# Mutating a minibinder against hydroxymethylglutaryl-CoA lyase

The target was hydroxymethylglutaryl-CoA lyase from Digenea.

Target sequence: MVPNTQGLMNALEVKPDEVAVFTAASEIFAQKNINCSIDESLRRFTEVLRISKAKGVPVRGYISCVLGCPYEGSVSPDAVARVAELLWNQGCYEISLGDTIGKGTPESMNRLLTVLLSRGGACPREAIAVHCHDTGGNALANIDVALDSHGVRVIDSAIGGLGGCPYAGPGAPGNVATEAVVRYVRDKGYGLPTGLNLEQLITVSFAFDRPVFLVP

Starting minibinder: GLKLRIPFPGFLLVIELPDNKDGKLTIKAKATLYETPPTYSGKNDNVPDEQVRSALRELFKKLAEKSGGEVEITENKKKMVINLVLYIVQ

The predicted pose of the binder on its target:
């Protein structure tokens, strides 16, 4: 996660394949999570995106609380669409829509994507990713709406359902489990090879003596 | 295609599946950015990284062999990218 130009310059020293910027669709969540307003976060990203583009490093944008906020409750689909369009127009190659507290339902996901994808100048469908948390048990149903009803083709998940925003609190159910997403994808008829052993990959990755760098 | 993004400690796995369930499947494992640079922990830094790199090489080469696919690995001191390409025939 790259918060400003200094964070970008530090990240570029390792010649990364991409960098990530993070904001929210809720003002209170943005203040508590990234210590600034939504508009200030977008202003900070202008220079990050300019420098990263000049260096040929793509930038992925993340929006938290797209289907609800623990502080503000309901979040307007239009507010989400505004932030997504600004991130896209600034040069993000992909926008991850995060149901950070897992309050999303098939109905609210449908409402969000209907608004987002119907706006003129909105980011293209191909650049939208869904980043669902399974706190309410609806993550796969919400993914199914995004895939089948709206043509979204990028799905974020986490091994064992771990990960989340650093400010969301310990023990909260987090990202949709990759294992569940893999089963869902196979049930849809995609030919994901059985020789790809997620448990072995997990074992290999936990032999790493490195910080976990999961995206919120 | 359908894209799955799966972060692991130390690398990102991206799987791209064809829409028609036939054709090219791409599996890419790549080291992603840390928000801060990794702390160098002396001599043991090389052992954990090399253990993981070696395990990933072997896993993906074995998967390519069993699946009839092709694997390409590009590495430097701070980065490893594995591209595995399979062709799905239904």
């Amino acid at each position: 996660m790259v918060p400003n130009t200094q964070g970008l310059m530090n990240a570029l020293e390792v010649k990364p394949d991409e960098v990530a910027v993070f904001t929210a669709a809720s003002e209170i969540f943005a203040q508590k999570n990234i210590n600034c307003s939504i508009d200030e976060s977008l202003r900070r990203f202008t220079e990050v995106l300019r420098i990263s583009k000049a260096k040929g490093v793509p930038v992925r944008g993340y929006i938290s609380c797209v289907l609800g906020c623990p502080y503000e409750g309901s979040v307007s689909p239009d507010a989400v669409a505004r932030v997504a369009e600004l991130l896209w127009n600034q040069g993000c190659y992909e926008i991850s829509l995060g149901d950070t507290i897992g309050k999303g339902t098939p109905e609210s996901m449908n409402r969000l994507l209907t608004v987002l994808l119907s706006r003129g100048g909105a980011c293209p469908r191909e650049a939208i990713a869904v980043h669902c948390h399974d706190t309410g048990g609806n993550a796969l149903a919400n993914i199914d709406v995004a895939l089948d009803s709206h043509g979204v083709r990028v799905i974020d998940s986490a091994i064992g359902g771990l990960g989340g925003c650093p400010y969301a609190g310990p023990g909260a159910p987090g990202n949709v489990a990759t294992e569940a997403v893999v089963r869902y994808v196979r049930d849809k008829g995609y030919g994901l090879p059985t020789g790809l052993n997620l448990e072995q990959l997990i074992t290999v990755s936990f032999a790493f003596d490195r910080p976990v760098f999961l995206v919120p | 295609g359908l894209k799955l993004r799966i972060p692991f400690p130390g690398f990102l796995l991206v799987i791209e599946l064809p829409d028609n369930k036939d054709g090219k499947l791409t599996i890419k494992a790549k080291a992603t950015l840390y928000e801060t640079p990794p702390t160098y922990s002396g001599k043991n830094d090389n052992v954990p990284d090399e253990q993981v790199r070696s395990a990933l090489r072997e896993l993906f080469k074995k998967l390519a062999e069993k699946s009839g696919g092709e694997v390409e690995i590009t590495e430097n001191k701070k980065k490893m990218v594995i591209n595995l390409v399979l062709y799905i025939v239904q």

Every structure and effect here came from computer prediction, with nothing measured in a lab.

## The first strand and its surroundings

The first mutant changed binder arginine 5 to histidine, and predicted affinity was lower than for the starting design, which remained the reference (the best design so far). Arg5, on the first strand, had made a salt bridge with target Glu18 and a hydrogen bond to target Tyr93, while its backbone paired with target Ile155 and Ser157. Histidine is shorter and mostly neutral, so it may have lost the side-chain links, although the mutant could not be placed reliably on the target.

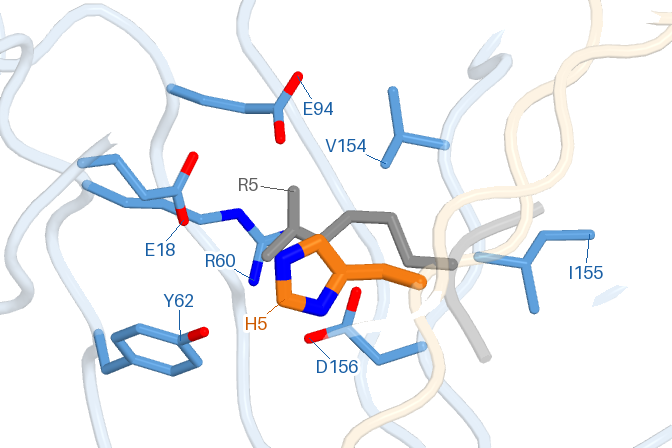
Binder arginine 5 (gray) to histidine (orange), with target residues including Glu18, Arg60 and Asp156 in blue. Only one of the repeated predictions is pictured each time, with dashes for its possible hydrogen bonds; the text goes by what most predictions agree on, which may be fewer bonds.

Changing binder leucine 2 to alanine and proline 9 to serine also lowered predicted affinity. Leu2, on the first strand, had rested against target Arg153, Ile155, Val185 and Tyr190, and Pro9, in the following loop, against target Ser205, Phe206 and Val212. Both mutations removed nonpolar surface, a plausible cost, but the resulting pose was uncertain and their effects could not be separated.

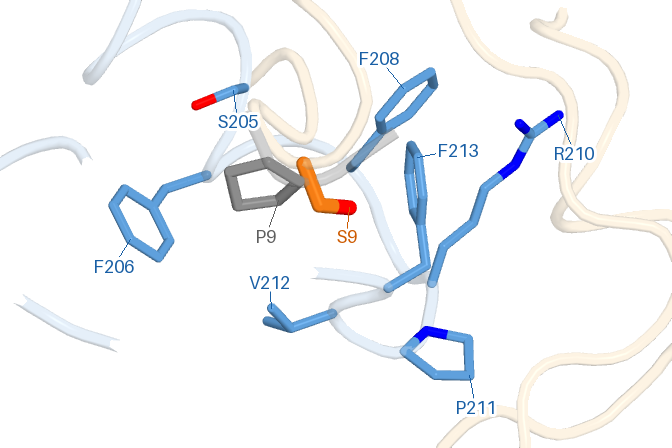
Binder proline 9 to serine, overlaid on the reference pose beside target Ser205, Phe206 and Val212.

With binder leucine 4 to isoleucine and threonine 32 to lysine, predicted affinity was again lower. Leu4 had touched target Ile155 and Val185, whereas Thr32, on the third strand, had no lasting target contact. Isoleucine branches closer to the backbone and might have fitted less well, but without a dependable pose the cause stayed open.

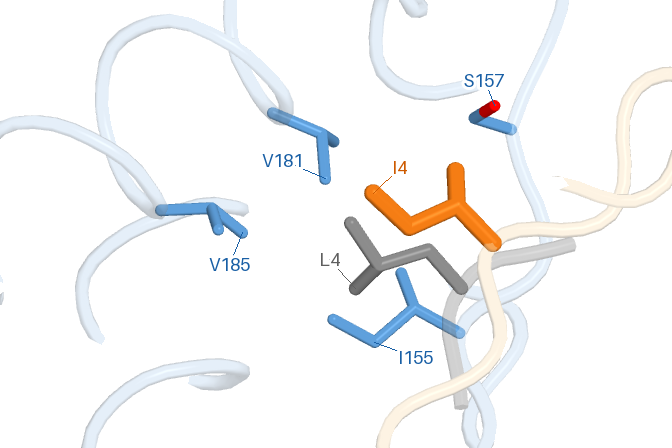
Binder leucine 4 to isoleucine, with target Ile155, Val181 and Val185.

The next mutant combined binder phenylalanine 8 to asparagine with leucine 17 to glutamine, and its predicted affinity was far lower. Phe8, on the first strand, had nestled among target Ile159, Leu201, Ile202 and Ser205. Leu17, on the second, had met target Tyr190 and Leu192. No clear binding arrangement emerged, possibly because polar amides are costly to bury against such largely hydrophobic surfaces.

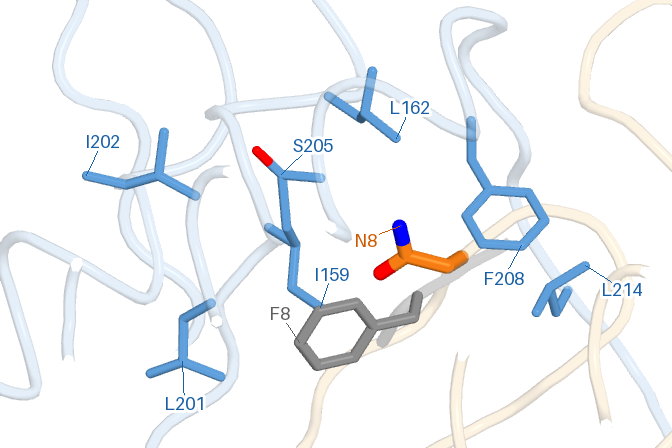
Binder phenylalanine 8 to asparagine, with target Ile159, Leu201, Ile202 and Ser205.

Still working from the starting design, a change of binder proline 7 to phenylalanine gave higher predicted affinity. Pro7 had touched target Leu214. In a shifted pose, Phe7 lay against target Asp156 and Ala158 and formed backbone hydrogen bonds with target Ser157 and Ile159. Proline lacks a backbone NH, so replacing it probably let the first strand pair further along the target, with the ring adding packing. Binder Pro9 lost its contact with target Val212, and binder Asp49 its salt bridge with target Arg210, yet this mutant became the reference.

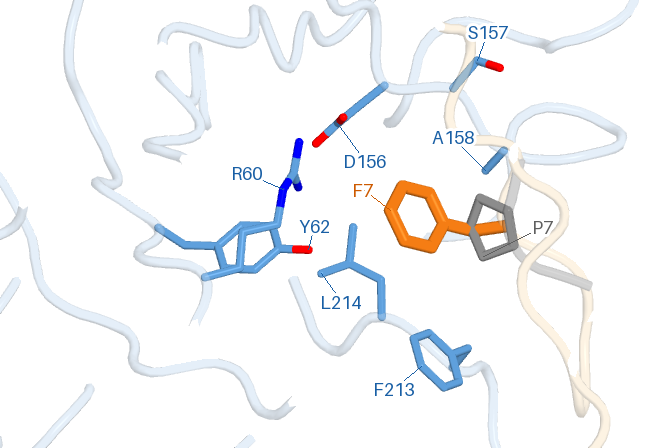
Binder proline 7 to phenylalanine, with target Asp156, Ser157, Ala158 and Leu214.

## The helix, the strands and a loop

Binder arginine 5 to histidine returned alongside leucine 59 to phenylalanine, and predicted affinity was higher. His5 kept the backbone pairing and stayed against target Arg60 and Asp156. It gave up salt bridges with target Glu18 and Asp156 and the hydrogen bond to target Tyr93, but also removed a positive charge from beside Arg60. On the helix, Phe59 retained leucine's contacts with target Gln200 and Leu201 and also reached target Val204.

The pose shifted, bringing binder Phe7 against target Tyr62 and binder Phe11 against target Phe208. Since histidine alone had lowered predicted affinity earlier, either Phe59 supplied the gain or histidine suited the new setting better. Both mutations were carried forward.

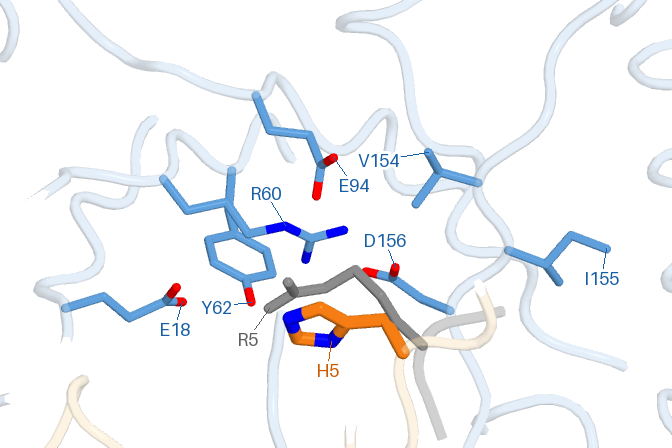
Binder arginine 5 to histidine, with target Glu18, Arg60, Tyr62 and Asp156.

Two mutations in a binder loop, tyrosine 34 to lysine and glutamate 35 to lysine, took predicted affinity higher again. Neither original residue had a steady target contact in the reference, and Lys34 made none. Lys35, however, formed a salt bridge with target Glu18, the former partner of binder Arg5. Elsewhere, binder Pro38 gained contact with target Phe22, while binder Ala55 lost target Val204. Reversing the charge near an acidic residue was a plausible explanation, though neither lysine was tested alone. Both joined the reference.

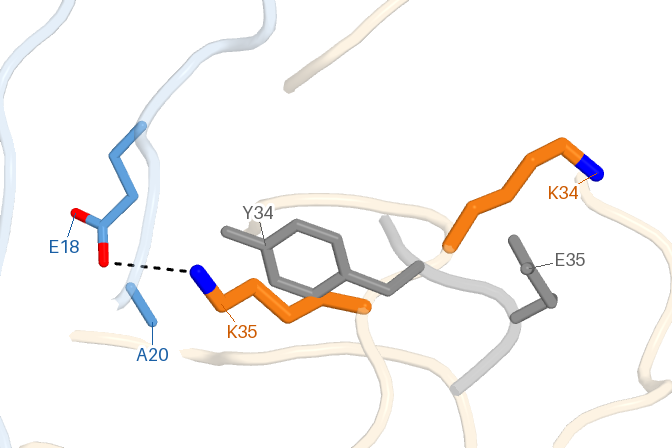
Binder tyrosine 34 to lysine and glutamate 35 to lysine, with the earlier binder overlaid on the new pose beside target Glu18 and Ala20.

Predicted affinity was lower after changing binder leucine 25 to arginine and valine 52 to arginine. Leu25, on the third strand, had leaned on target Pro193, whereas Arg25 hydrogen-bonded to the backbone of target Gly191. On the helix, Val52 had touched target Phe208, but Arg52 found no steady partner. The pose shifted, and the new contacts apparently did not repay the lost hydrophobic ones. Neither arginine was kept.

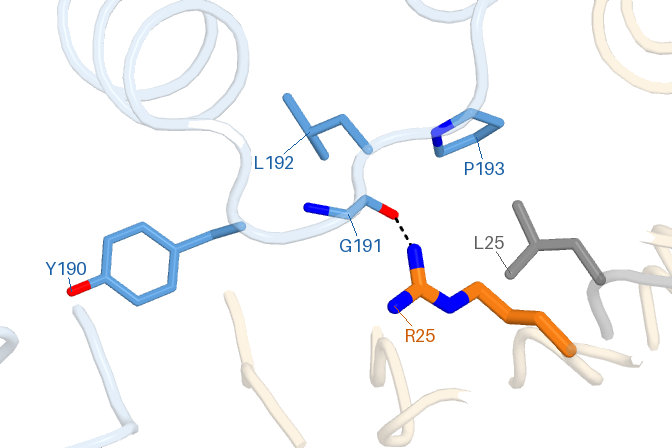
Binder leucine 25 to arginine, with target Gly191, Leu192 and Pro193.

## Side chains along the first strand

Binder leucine 4 to glutamate, paired with histidine 5 back to arginine, left predicted affinity far lower. Leu4 had contacted target Ile155, and His5 target Arg60 and Asp156, but the mutant had no trustworthy pose. Earlier references had accommodated arginine, so a carboxylate facing hydrophobic Ile155 was the likelier problem, although this pair could not establish that.

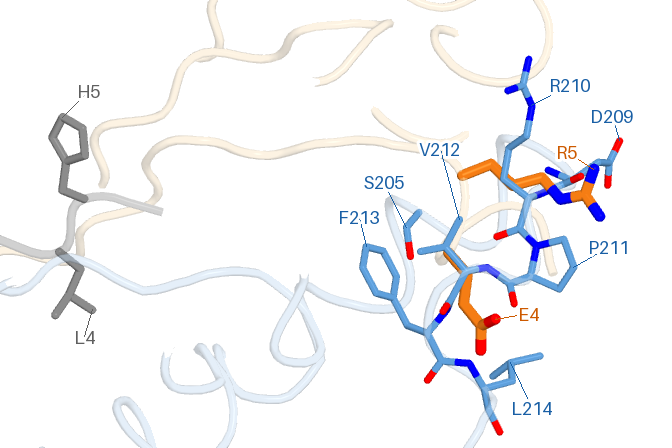
Binder leucine 4 to glutamate and histidine 5 to arginine, overlaid on the reference pose, with target residues including Ser205, Asp209 and Phe213.

Binder phenylalanine 8 to asparagine was then tried alone, and predicted affinity was far lower. In the reference, the ring sat against target Ile159, Leu201 and Val204. Asn8 touched target Ala158 and Ile159 and hydrogen-bonded to the latter's backbone, but no longer reached the two helix residues. As the pose shifted, binder Phe7 lost target His131, Asp156 and Ala158. The Phe8 ring thus seemed both to cover a hydrophobic patch and to hold its neighbor in place.

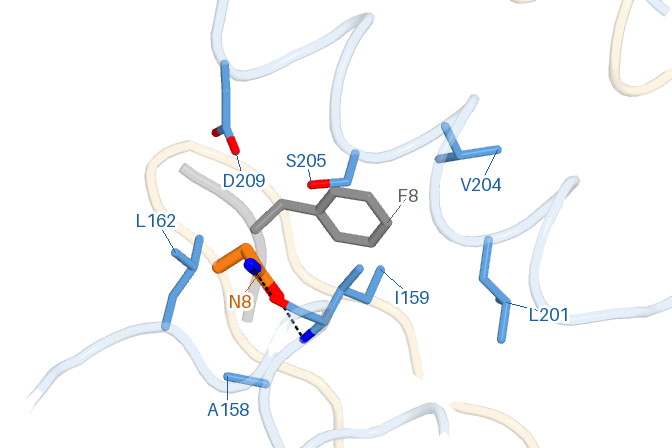
Binder phenylalanine 8 to asparagine, with target Ala158, Ile159, Leu201 and Val204.

Combining binder phenylalanine 8 to asparagine with aspartate 45 to isoleucine likewise gave much lower predicted affinity. Asn8 again bonded to the backbone of target Ile159, while binder Phe7 lost its own backbone bond to that residue. Loop position 45 made no steady target contact with either side chain, so it offered no evident compensation.

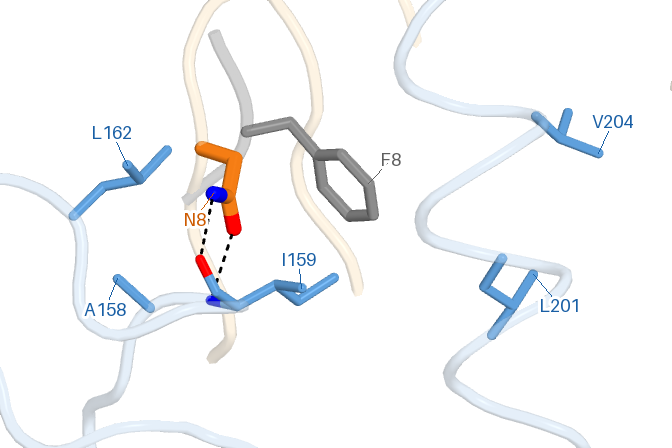
Binder phenylalanine 8 to asparagine, near target Ile159, Leu162 and Leu201.

When binder phenylalanine 8 to asparagine came with leucine 17 to alanine, predicted affinity fell far below that of the reference. Asn8 hydrogen-bonded to target Ser205 as well as the Ile159 backbone, but binder Phe7 again lost its pairing with Ile159 in a shifted pose. Where Leu17 had packed against target Leu192, the small Ala17 only grazed it and Gly191. Even an extra hydrogen bond appeared a poor exchange for nonpolar packing.

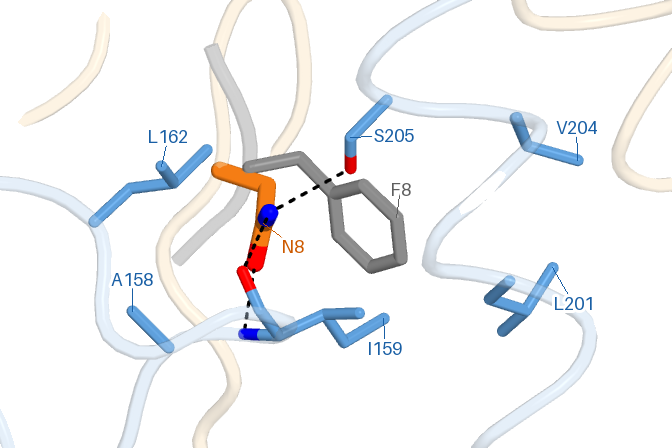
Binder phenylalanine 8 to asparagine, with target Ile159, Val204 and Ser205.

A mutant carrying binder phenylalanine 8 to asparagine and valine 47 to threonine also had far lower predicted affinity. Val47, in a loop, had touched target Phe208, and threonine replaced one of its methyl groups with a hydroxyl. The pose was too uncertain to interpret, and Asn8 alone could have accounted for the large drop.

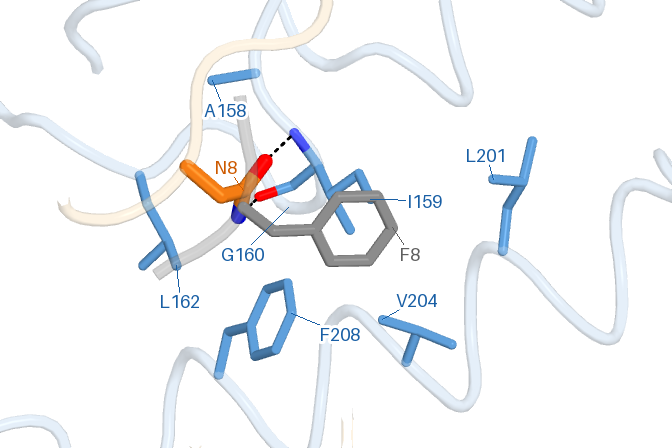
Binder phenylalanine 8 to asparagine, with target Ile159, Leu201 and Phe208.

## The tail, the first strand and the helix

Changing binder isoleucine 88 to glutamate left predicted affinity about the same. Ile88 had touched target Gly191 in the starting design, but had no persistent contact in the reference, and neither did Glu88. The new charge probably faced solvent, and the reference stayed unchanged.

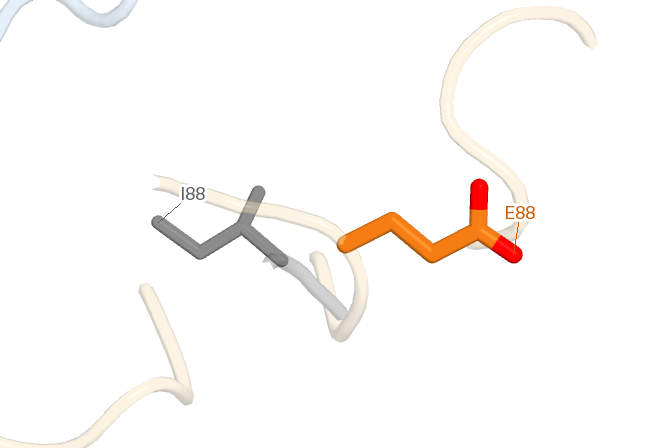
Binder isoleucine 88 to glutamate, with no target residue near enough to draw.

Binder phenylalanine 8 to asparagine together with valine 52 to arginine made predicted affinity much lower. This removed the side chains that had met target Ile159, Leu201, Val204 and Phe208, and no reliable pose was found. The result matched the other Asn8 mutants, leaving the share due to Arg52 unknown.

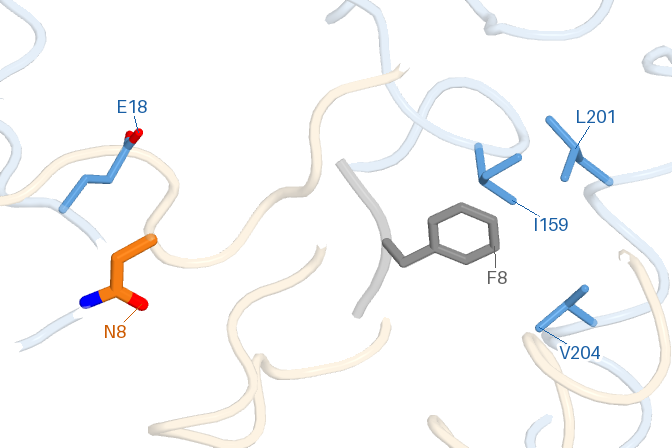
Binder phenylalanine 8 to asparagine, overlaid on the reference pose, with target Ile159, Leu201 and Val204.

## The whole interface

The best design was the reference carrying His5, Phe7, Lys34, Lys35 and Phe59. Its predicted affinity was far higher than that of the start, and its interface was modelled with confidence.

Final minibinder: GLKLHIFFPGFLLVIELPDNKDGKLTIKAKATLKKTPPTYSGKNDNVPDEQVRSALREFFKKLAEKSGGEVEITENKKKMVINLVLYIVQ

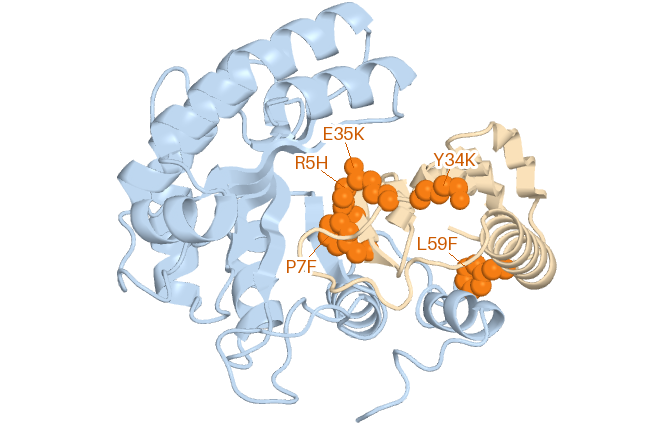
The final complex, with the target in pale blue, the binder in pale orange and side chains that differ from the start as orange spheres.

The predictions favored a first strand whose backbone paired with target Arg153, Ile155, Ser157 and Ile159 through binder positions 3, 5 and 7, with phenylalanine preferred to proline at 7. The clearest side-chain preference was for the large hydrophobic Phe8 against target Ile159, Leu201 and Val204.

Less directly, paired mutations supported nonpolar side chains at binder positions 2, 4, 9, 25 and 52, an aromatic ring at 59 against the target helix, and a positive charge at 35 near target Glu18. Histidine 5 was favored only in company with Phe7 and Phe59. Above all, the predictions argued against trading hydrophobic contacts for polar or charged groups, even when those groups found new hydrogen bonds.